The target was a DUF4878 domain-containing protein from Flavobacterium, possibly a single domain of it. The site was a face of β-strands with adjoining loops and a helix at one edge, and the binder was an antibody Fv.

Target sequence: MKKNYILILVFFILTLNSCSNSPQIKAESAVKDYLQENLNNPDSYCPISFSKVKTFSSGTNTSYSITHVYSLLNSDKDRVKMTVSFLLNTDFTLQEVELITINGDYGLM

Starting design: VH: QVQLQESGPGLVEPSGTLSLTCAVSGGSIDDDNTYTWVRQTPGTGLEWIGEIWYSGKTYYNPSLKSRVTISVDKSKNQFSLKLSSVIAADTAAYYCARSDEETGYAQYWGQGTLVTVSS VL: DIQMTQSPSSLSASVGDRVSITCRASQNIAFQLNWYQQKPGKAPKLLINAAHQLQSGVPSRVSGSGSGTDFTLTISSLQSEDFATYYCQQDLIPPTTFGQGTKVEIK

Folding the sequences together gives this model.
Amino acid sequence: MKKNYILILVFFILTLNSCSNSPQIKAESAVKDYLQENLNNPDSYCPISFSKVKTFSSGTNTSYSITHVYSLLNSDKDRVKMTVSFLLNTDFTLQEVELITINGDYGLM
Amino acid sequence: QVQLQESGPGLVEPSGTLSLTCAVSGGSIDDDNTYTWVRQTPGTGLEWIGEIWYSGKTYYNPSLKSRVTISVDKSKNQFSLKLSSVIAADTAAYYCARSDEETGYAQYWGQGTLVTVSS
Amino acid sequence: DIQMTQSPSSLSASVGDRVSITCRASQNIAFQLNWYQQKPGKAPKLLINAAHQLQSGVPSRVSGSGSGTDFTLTISSLQSEDFATYYCQQDLIPPTTFGQGTKVEIK
């Protein structure tokens, strides 16, 4: 059982590595990890959508930009929809977070 | 050099299905890029129809979502658009485009193909 | 959906003129705005991404500025090849949406 699980997991990891190396997948994972670590109520976090990752250059610096729509419960226990723009360094560490809207009207819900 | 070319019937009957194919040359569609359909009329201007990401994930314009399908045929190096139950307002020039995974911006466009919905 | 409103719808100008085209988003889109040029019978061509970043091969007389809801495309000294229709596009989150276009014509 343990060896079979390890072999199956290794095979599954190898197939995922060819797909999981993209900046898109890495950016989405970095944002989710940041939110799990930094939200006041991470158990209420519900992802809705991600934008496509795009490059952004300022002077000699290059960053990845990604926008995330998600919901969570606020302190009054009301569910709110957040639209937030994230800038990530090329190593996918967080550079900047900008709140775009709360309960904005986006058509991909 | 990557090039995109739309093809398909230029005339479609009302209530029928609009079916277009975008052929990719000078590169492989089995890549990390995003493939997009956009249409244009003098009255409505440019309208994003939808896109398919390398993962197979699709996003569609909510105004068209119930009628639109975008798919990839890796063996033919093509992606396609199907729009069902067409009406006269679907008459437009249809463009395919590719957004590079590295930048995320649509740098490659086909020349466009006119589709007329008329009996 | 995020609506994009361009102004003016058309303008007439001469070679050497400075022209500016504005684009307003119905809500905050940060810097997530692109500009395209389209000539008759051709596909749109990406000129500017992220409000101000020129695409390769785009002449330096073309520039973009703005953030949030208000954006401007400027051509500092209009050349004959610049007579075209220009579109803004927000790509903050799908559905991506375009402005209605601005036609720049020979005076």

All structures and outcomes here were computed, and no affinity was measured. Numbering is sequential along each chain; binder residues carry VH or VL, and unprefixed residues are the target's.

Round 1 made VH Y54R and VL F31M in the starting design. The tyrosine had hydrogen-bonded to S22 and lain against I25, while the phenylalanine had touched F56, S65 and L87. The predicted effect on affinity was beneficial, and the variant became the incumbent. VH R54 found no lasting partner and VL M31 kept only F56, but VH D32 gained a hydrogen bond to S22. With contacts mostly lost, the gain had no clear explanation.

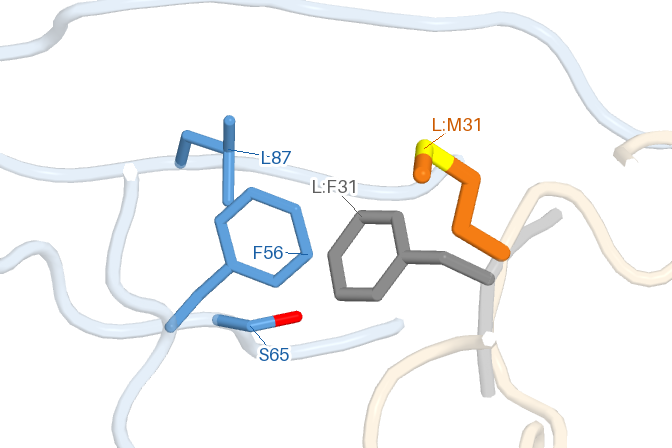
VL F31M beside F56, S65 and L87, with the old side chain gray, the new one orange and target residues blue. Each close-up shows one of several predicted models, with close polar atoms joined by dashes; some don't hold up in repeat predictions, and the text doesn't count them.

Round 2 tried VL Q32S and VL L92W. The glutamine had hydrogen-bonded to S65; the leucine had rested on T67 and I100, its backbone bonded to T67. The modelled complex was likely far looser than the incumbent's. No reliable pose emerged, perhaps because tryptophan was too bulky against the strands.

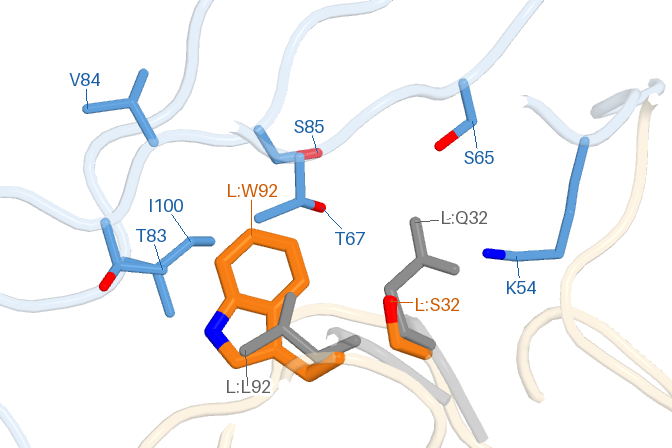
VL L92W and VL Q32S, overlaid on the earlier pose near S65, T67 and I100.

Round 3 paired VH E102K, where the glutamate had grazed T55, with VL N28Q, where the asparagine had touched I100 and bonded to its backbone. Per the model, the pair probably lowered affinity sharply. VL Q28 bonded to E98 instead, and the bonds from VH D32 to S22 and VH Y105 to T55 disappeared. Either the longer amide or the charge reversal may have disturbed the fit.

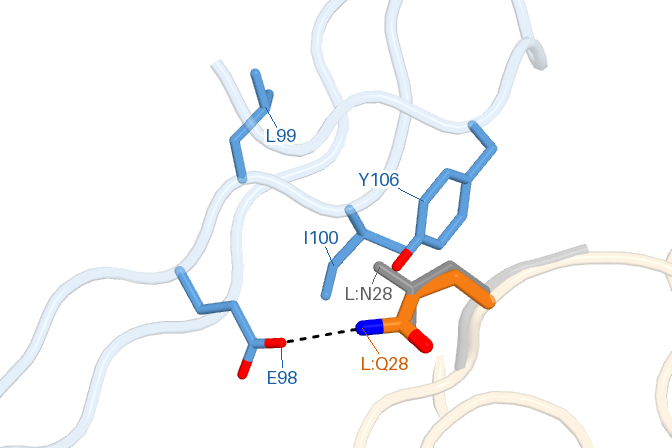
VL N28Q near E98, L99, I100 and Y106.

Round 4 introduced VH T34S and VH Y105K. The threonine had only brushed K52, whereas the tyrosine had lain along K54 and bonded to the T55 backbone. The expected effect on affinity was strongly detrimental. The Fv could not be placed with confidence; a positive charge replacing the ring beside K54 was a plausible cause.

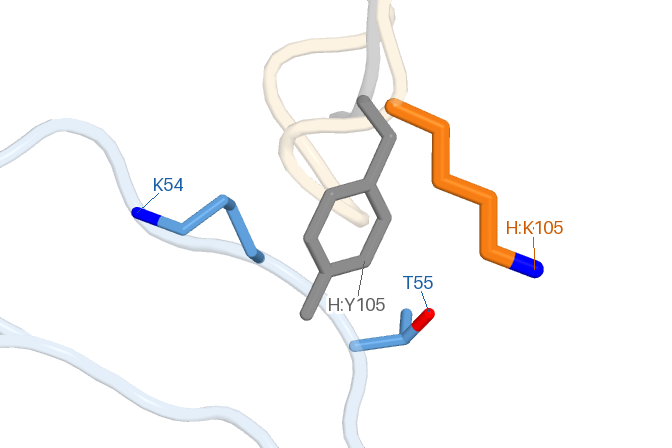
VH Y105K, overlaid on the earlier pose beside K54 and T55.

Round 5 made VH Y59R and VH G104R. The tyrosine had lightly touched F50, and the glycine V53 and K54. The complex was predicted to be much looser than the incumbent's, and its geometry was uncertain. Arginine in place of glycine may have brought both crowding and repulsion near the target's lysines.

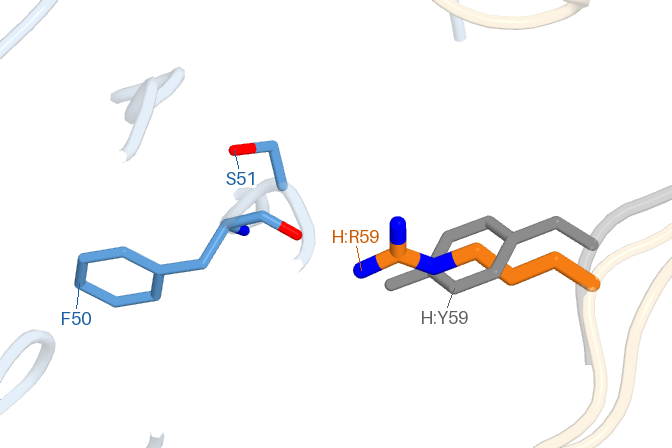
VH Y59R, overlaid on the earlier pose beside F50 and S51.

Round 6 combined VH W53N with VL A30I. The tryptophan had covered S51 and K52, and the alanine had just reached E98 and I100. Per the model, affinity probably fell steeply. There was no dependable pose to inspect, though a small amide seemed unlikely to replace the indole's broad packing surface.

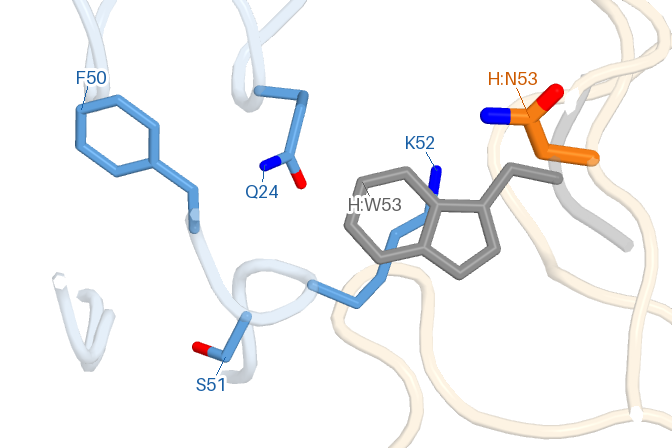
VH W53N, overlaid on the earlier pose near Q24, S51 and K52.

Round 7 tested VH G104E, at the glycine skimming V53 and K54, and VL A50E, at an alanine set against F56. The computed effect on affinity was severely detrimental, and no convincing arrangement was found. Both positions may have lacked room for glutamate, whose charge is also costly to bury against a phenyl ring.

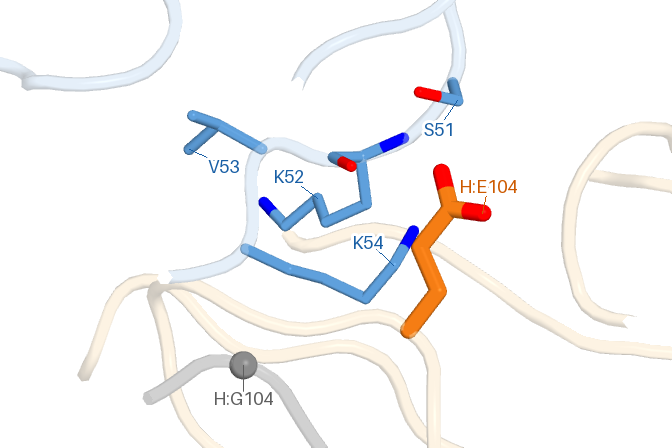
VH G104E, overlaid on the earlier pose near K52, V53 and K54.

Round 8 made VH D32E, VH E102L, VH T103R and VL N28D. The aspartate had bonded to S22 and formed a salt bridge with K52, the glutamate had grazed T55, the threonine had paired backbone to backbone with T55, and the asparagine had held I100. The modelled complex was likely far looser than the incumbent's. Without a trustworthy pose, the loss could not be traced to any one mutation.

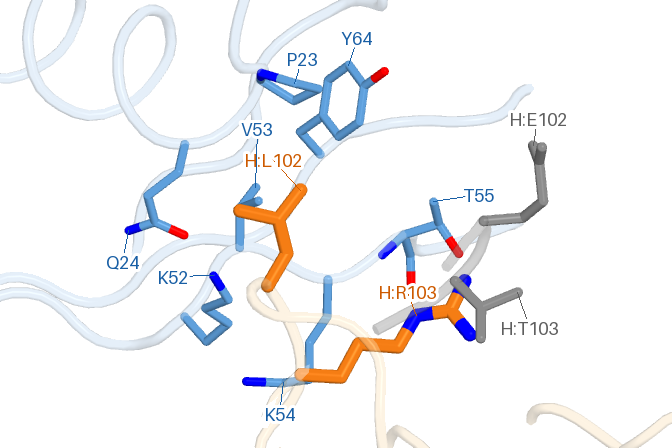
VH T103R and VH E102L, overlaid on the earlier pose near P23, K54 and T55.

Round 9 brought VL N28Y, VL Q32W, VL Q53L and VL P94I. The first three positions had bonded to the I100 backbone, S65 and the S57 backbone respectively; the proline had no regular partner. Per the model, the set probably lowered affinity. VL Y28 reached E98 and I100, VL W32 bonded to S85 and spread over F56, S65 and L87, and VL L53 met F56. However, the pose shifted, and VH D32, VH Y105 and VL D91 lost hydrogen bonds, suggesting that the new packing came at the expense of the wider fit.

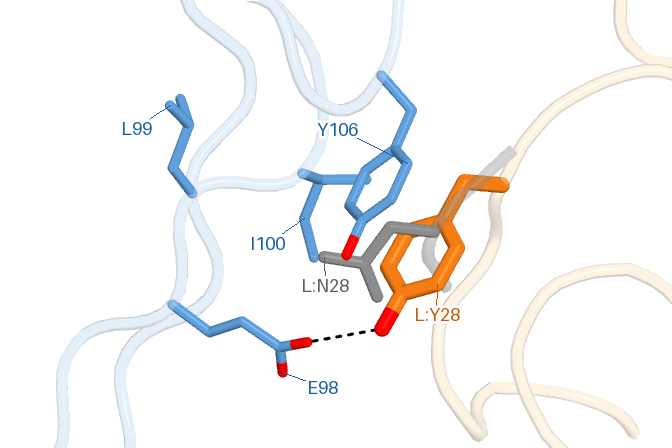
VL N28Y near E98, I100 and Y106.

Round 10 joined VH K57R, at a lysine with no stable contact, to the reversion VL M31F, at the methionine on F56. The predicted effect on affinity was beneficial, and both were carried forward. VH R57 formed a salt bridge with E28, and VL F31 stayed on F56. VH W53 also regained Q24, and VH Y59 bonded to the F50 backbone. Arginine's longer reach and the restored aromatic pairing could each have helped.

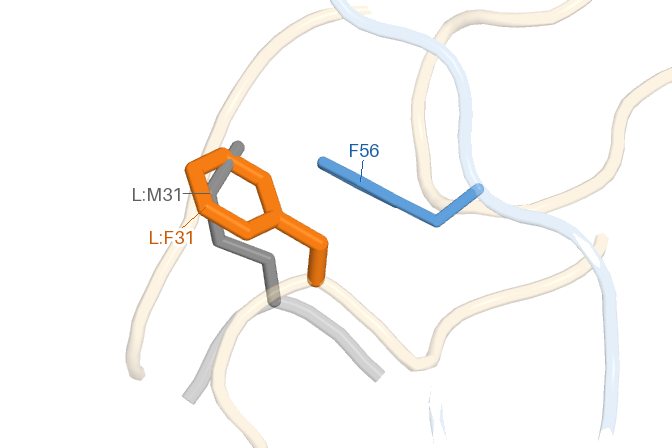
VL M31F beside F56.

Round 11 made VH R54N, VH Y59D, VH G104T and VL H52P. The arginine had been unengaged, the tyrosine had bonded to the F50 backbone, the glycine had skimmed V53 and K54, and the histidine had leaned on F56. The complex was expected to be looser than the incumbent's. In a shifted pose, VH T104 pressed against K52 and K54, the other new residues held nothing, and VH D32 lost S22 and K52. The added packing apparently did not repay those losses.

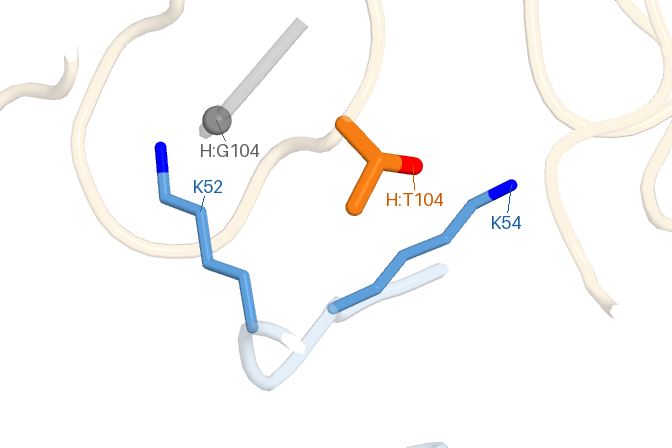
VH G104T beside K52 and K54, with the old binder overlaid on the new pose.

Round 12 paired VH W53N with VL Q53N. The tryptophan had covered Q24, S51 and K52, and the glutamine had touched S57 and bonded to its backbone. Per the model, the pair probably cut affinity greatly. The pose was unresolved, but shortening both side chains may have removed support on either side of the site.

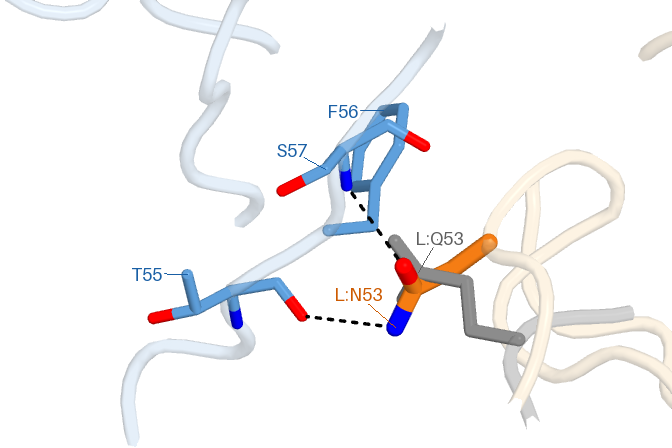
VL Q53N near T55, F56 and S57.

Round 13 tried VH T34S, VL Q27Y, VL D91E and VL L92F. The threonine had brushed K52 and the glutamine I100 and T101; the aspartate had packed against K54 with a backbone bond, and the leucine had held T67 and I100. The expected effect on affinity was strongly detrimental. Yet VH S34 touched K52, VL Y27 lay on I100 and Y106, VL E91 formed a salt bridge with K54, and VL F92 reached S85. Packing on T67 was lost from VL positions 92 and 93, which may have mattered, though the contacts poorly explained so large a drop.

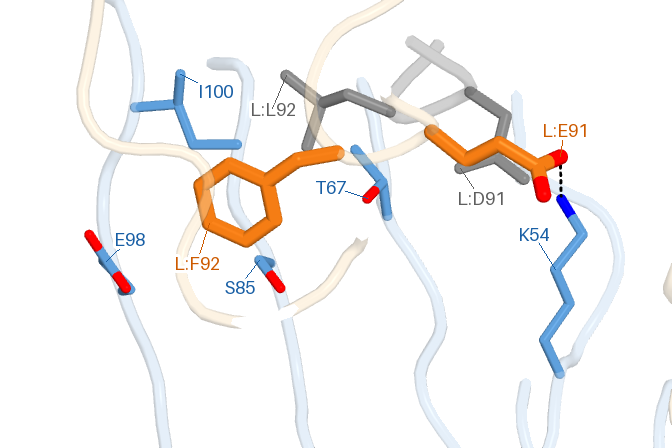
VL L92F and VL D91E near K54, T67, S85 and I100.

Round 14 introduced VH T34W, VL A30I, VL Q32L and VL T96Y. VH T34 had brushed K52, the alanine had just reached E98 and I100, the glutamine had bonded to S65, and VL T96 had no consistent contact. The modelled complex was likely tighter than the incumbent's, and all four were kept. VH W34 bonded to Q24 and packed against Q24 and K52, while VL I30 settled on I100; VL L32 and VL Y96 made only glancing contacts. Filling underused space plausibly outweighed the loss of the S65 bond and of VH D32's salt bridge to K52, although no mutation was isolated.

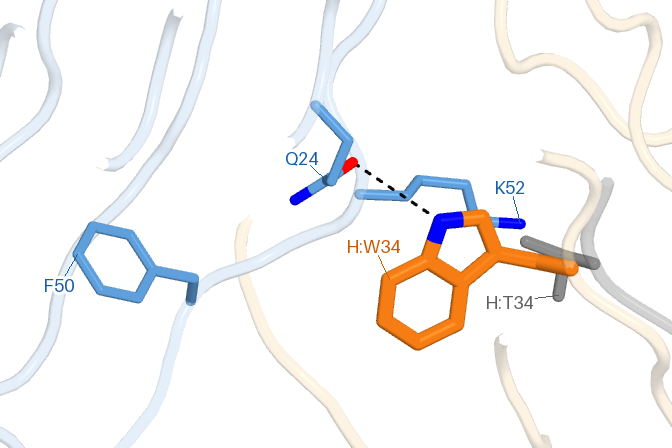
VH T34W near Q24, F50 and K52.

Round 15 combined VH W53N with VL L92I. The tryptophan by then lay on Q24 and I25, and the leucine still held T67 and I100. Per the model, affinity probably dropped sharply. VL I92 preserved the leucine's contacts, whereas VH N53 lost hold of the target, and the bonds from VH D32 to S22 and VH W34 to Q24 vanished. That made the missing indole the likelier cause.

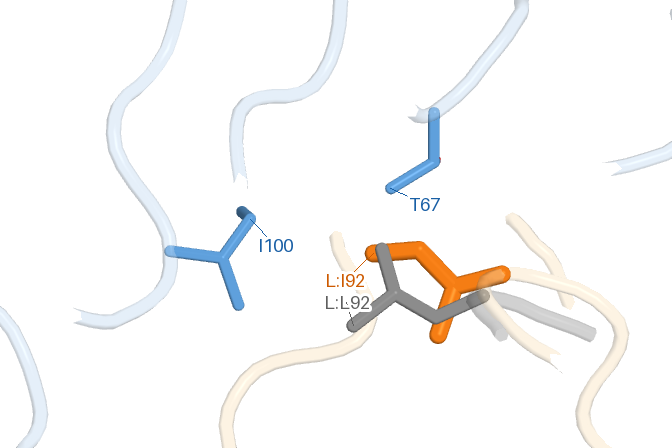
VL L92I beside T67 and I100.

Round 16 made VH R54L, VH Y59N, VH Y105I and VL Q53N. The arginine had grazed C19, S22 and I25. The others had packed against S49, K54, and F56 with S57, respectively, while bonding to the backbone at F50, T55 and S57. The computed effect on affinity was detrimental. VH I105 still touched K54, but those backbone bonds were gone, presumably beyond the reach or chemistry of the replacements. New bonds from VH G104 and VL Y96 to K52 seemed not to compensate.

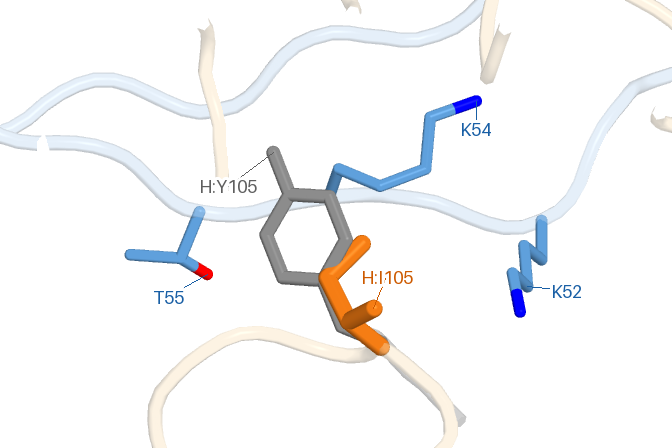
VH Y105I near K52, K54 and T55.

Round 17 tested VH W34T, VH W53N, VH E102T and VL Q53V. The tryptophans had together covered Q24, I25 and K52, the glutamate had grazed T55, and the glutamine had held F56 and S57. The complex was predicted to be far looser than the incumbent's. The pose moved, with VH T34 bonding to K52 and VH T102 pairing with the T55 backbone, while VH N53 and VL V53 were disengaged and VH Y59 lost S49 and F50. New polar contacts were apparently a poor trade for the aromatic cover and the original alignment.

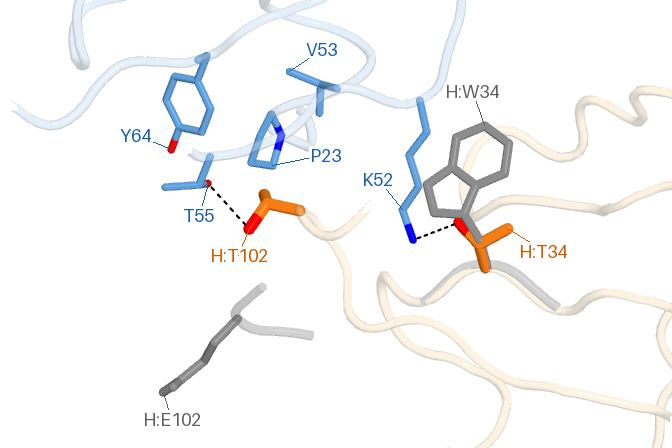
VH E102T and VH W34T near P23, K52 and T55, with the old binder overlaid on the new pose.

The best design was the one from round 14, predicted to bind far better than the start. It carried VH T34W, VH Y54R, VH K57R, VL A30I, VL Q32L and VL T96Y.

Final design: VH: QVQLQESGPGLVEPSGTLSLTCAVSGGSIDDDNWYTWVRQTPGTGLEWIGEIWRSGRTYYNPSLKSRVTISVDKSKNQFSLKLSSVIAADTAAYYCARSDEETGYAQYWGQGTLVTVSS VL: DIQMTQSPSSLSASVGDRVSITCRASQNIIFLLNWYQQKPGKAPKLLINAAHQLQSGVPSRVSGSGSGTDFTLTISSLQSEDFATYYCQQDLIPPYTFGQGTKVEIK

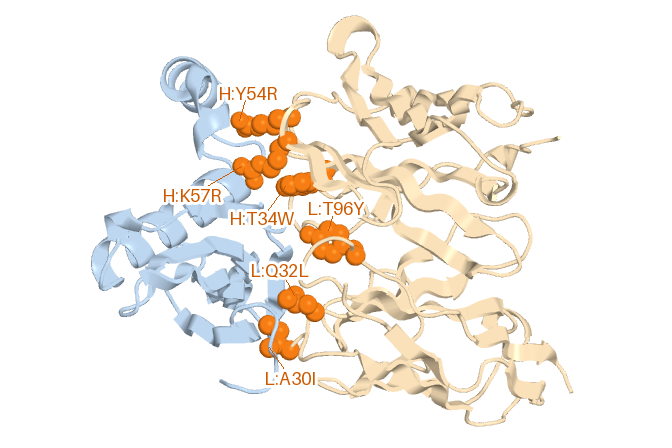
The final complex, with the target pale blue, the binder pale orange and side chains that differ from the start as orange spheres.

Since mutations always came in groups, the preferences of individual positions remained inferences. On the helix side, the predictions favored large aromatics, VH W34 and VH W53, over Q24, I25 and K52. Polar partners surrounded them: VH D32 for S22, VH E51 for K52 and VH R57 for E28. Along the strands, they favored hydrogen bonds to the target backbone, from the main chain of VH T103 and the long side chains of VH Y59, VH Y105 and VL Q53. F56 was best served by VL F31, VL H52 and a small VL A50, and the T67 and I100 patch by aliphatic VL I30, VL L92 and VL I93. The hydrogen bond to S65 was dispensable.

The predictions disfavored every variant with asparagine at VH 53, a side chain at VH 104, an aromatic at VL 92, or a replacement for VH Y59, VH Y105, VL N28 or VL Q53. They tended to reward added bulk or charge where it met a nearby partner while leaving the pose and the backbone bonds along the strands in place.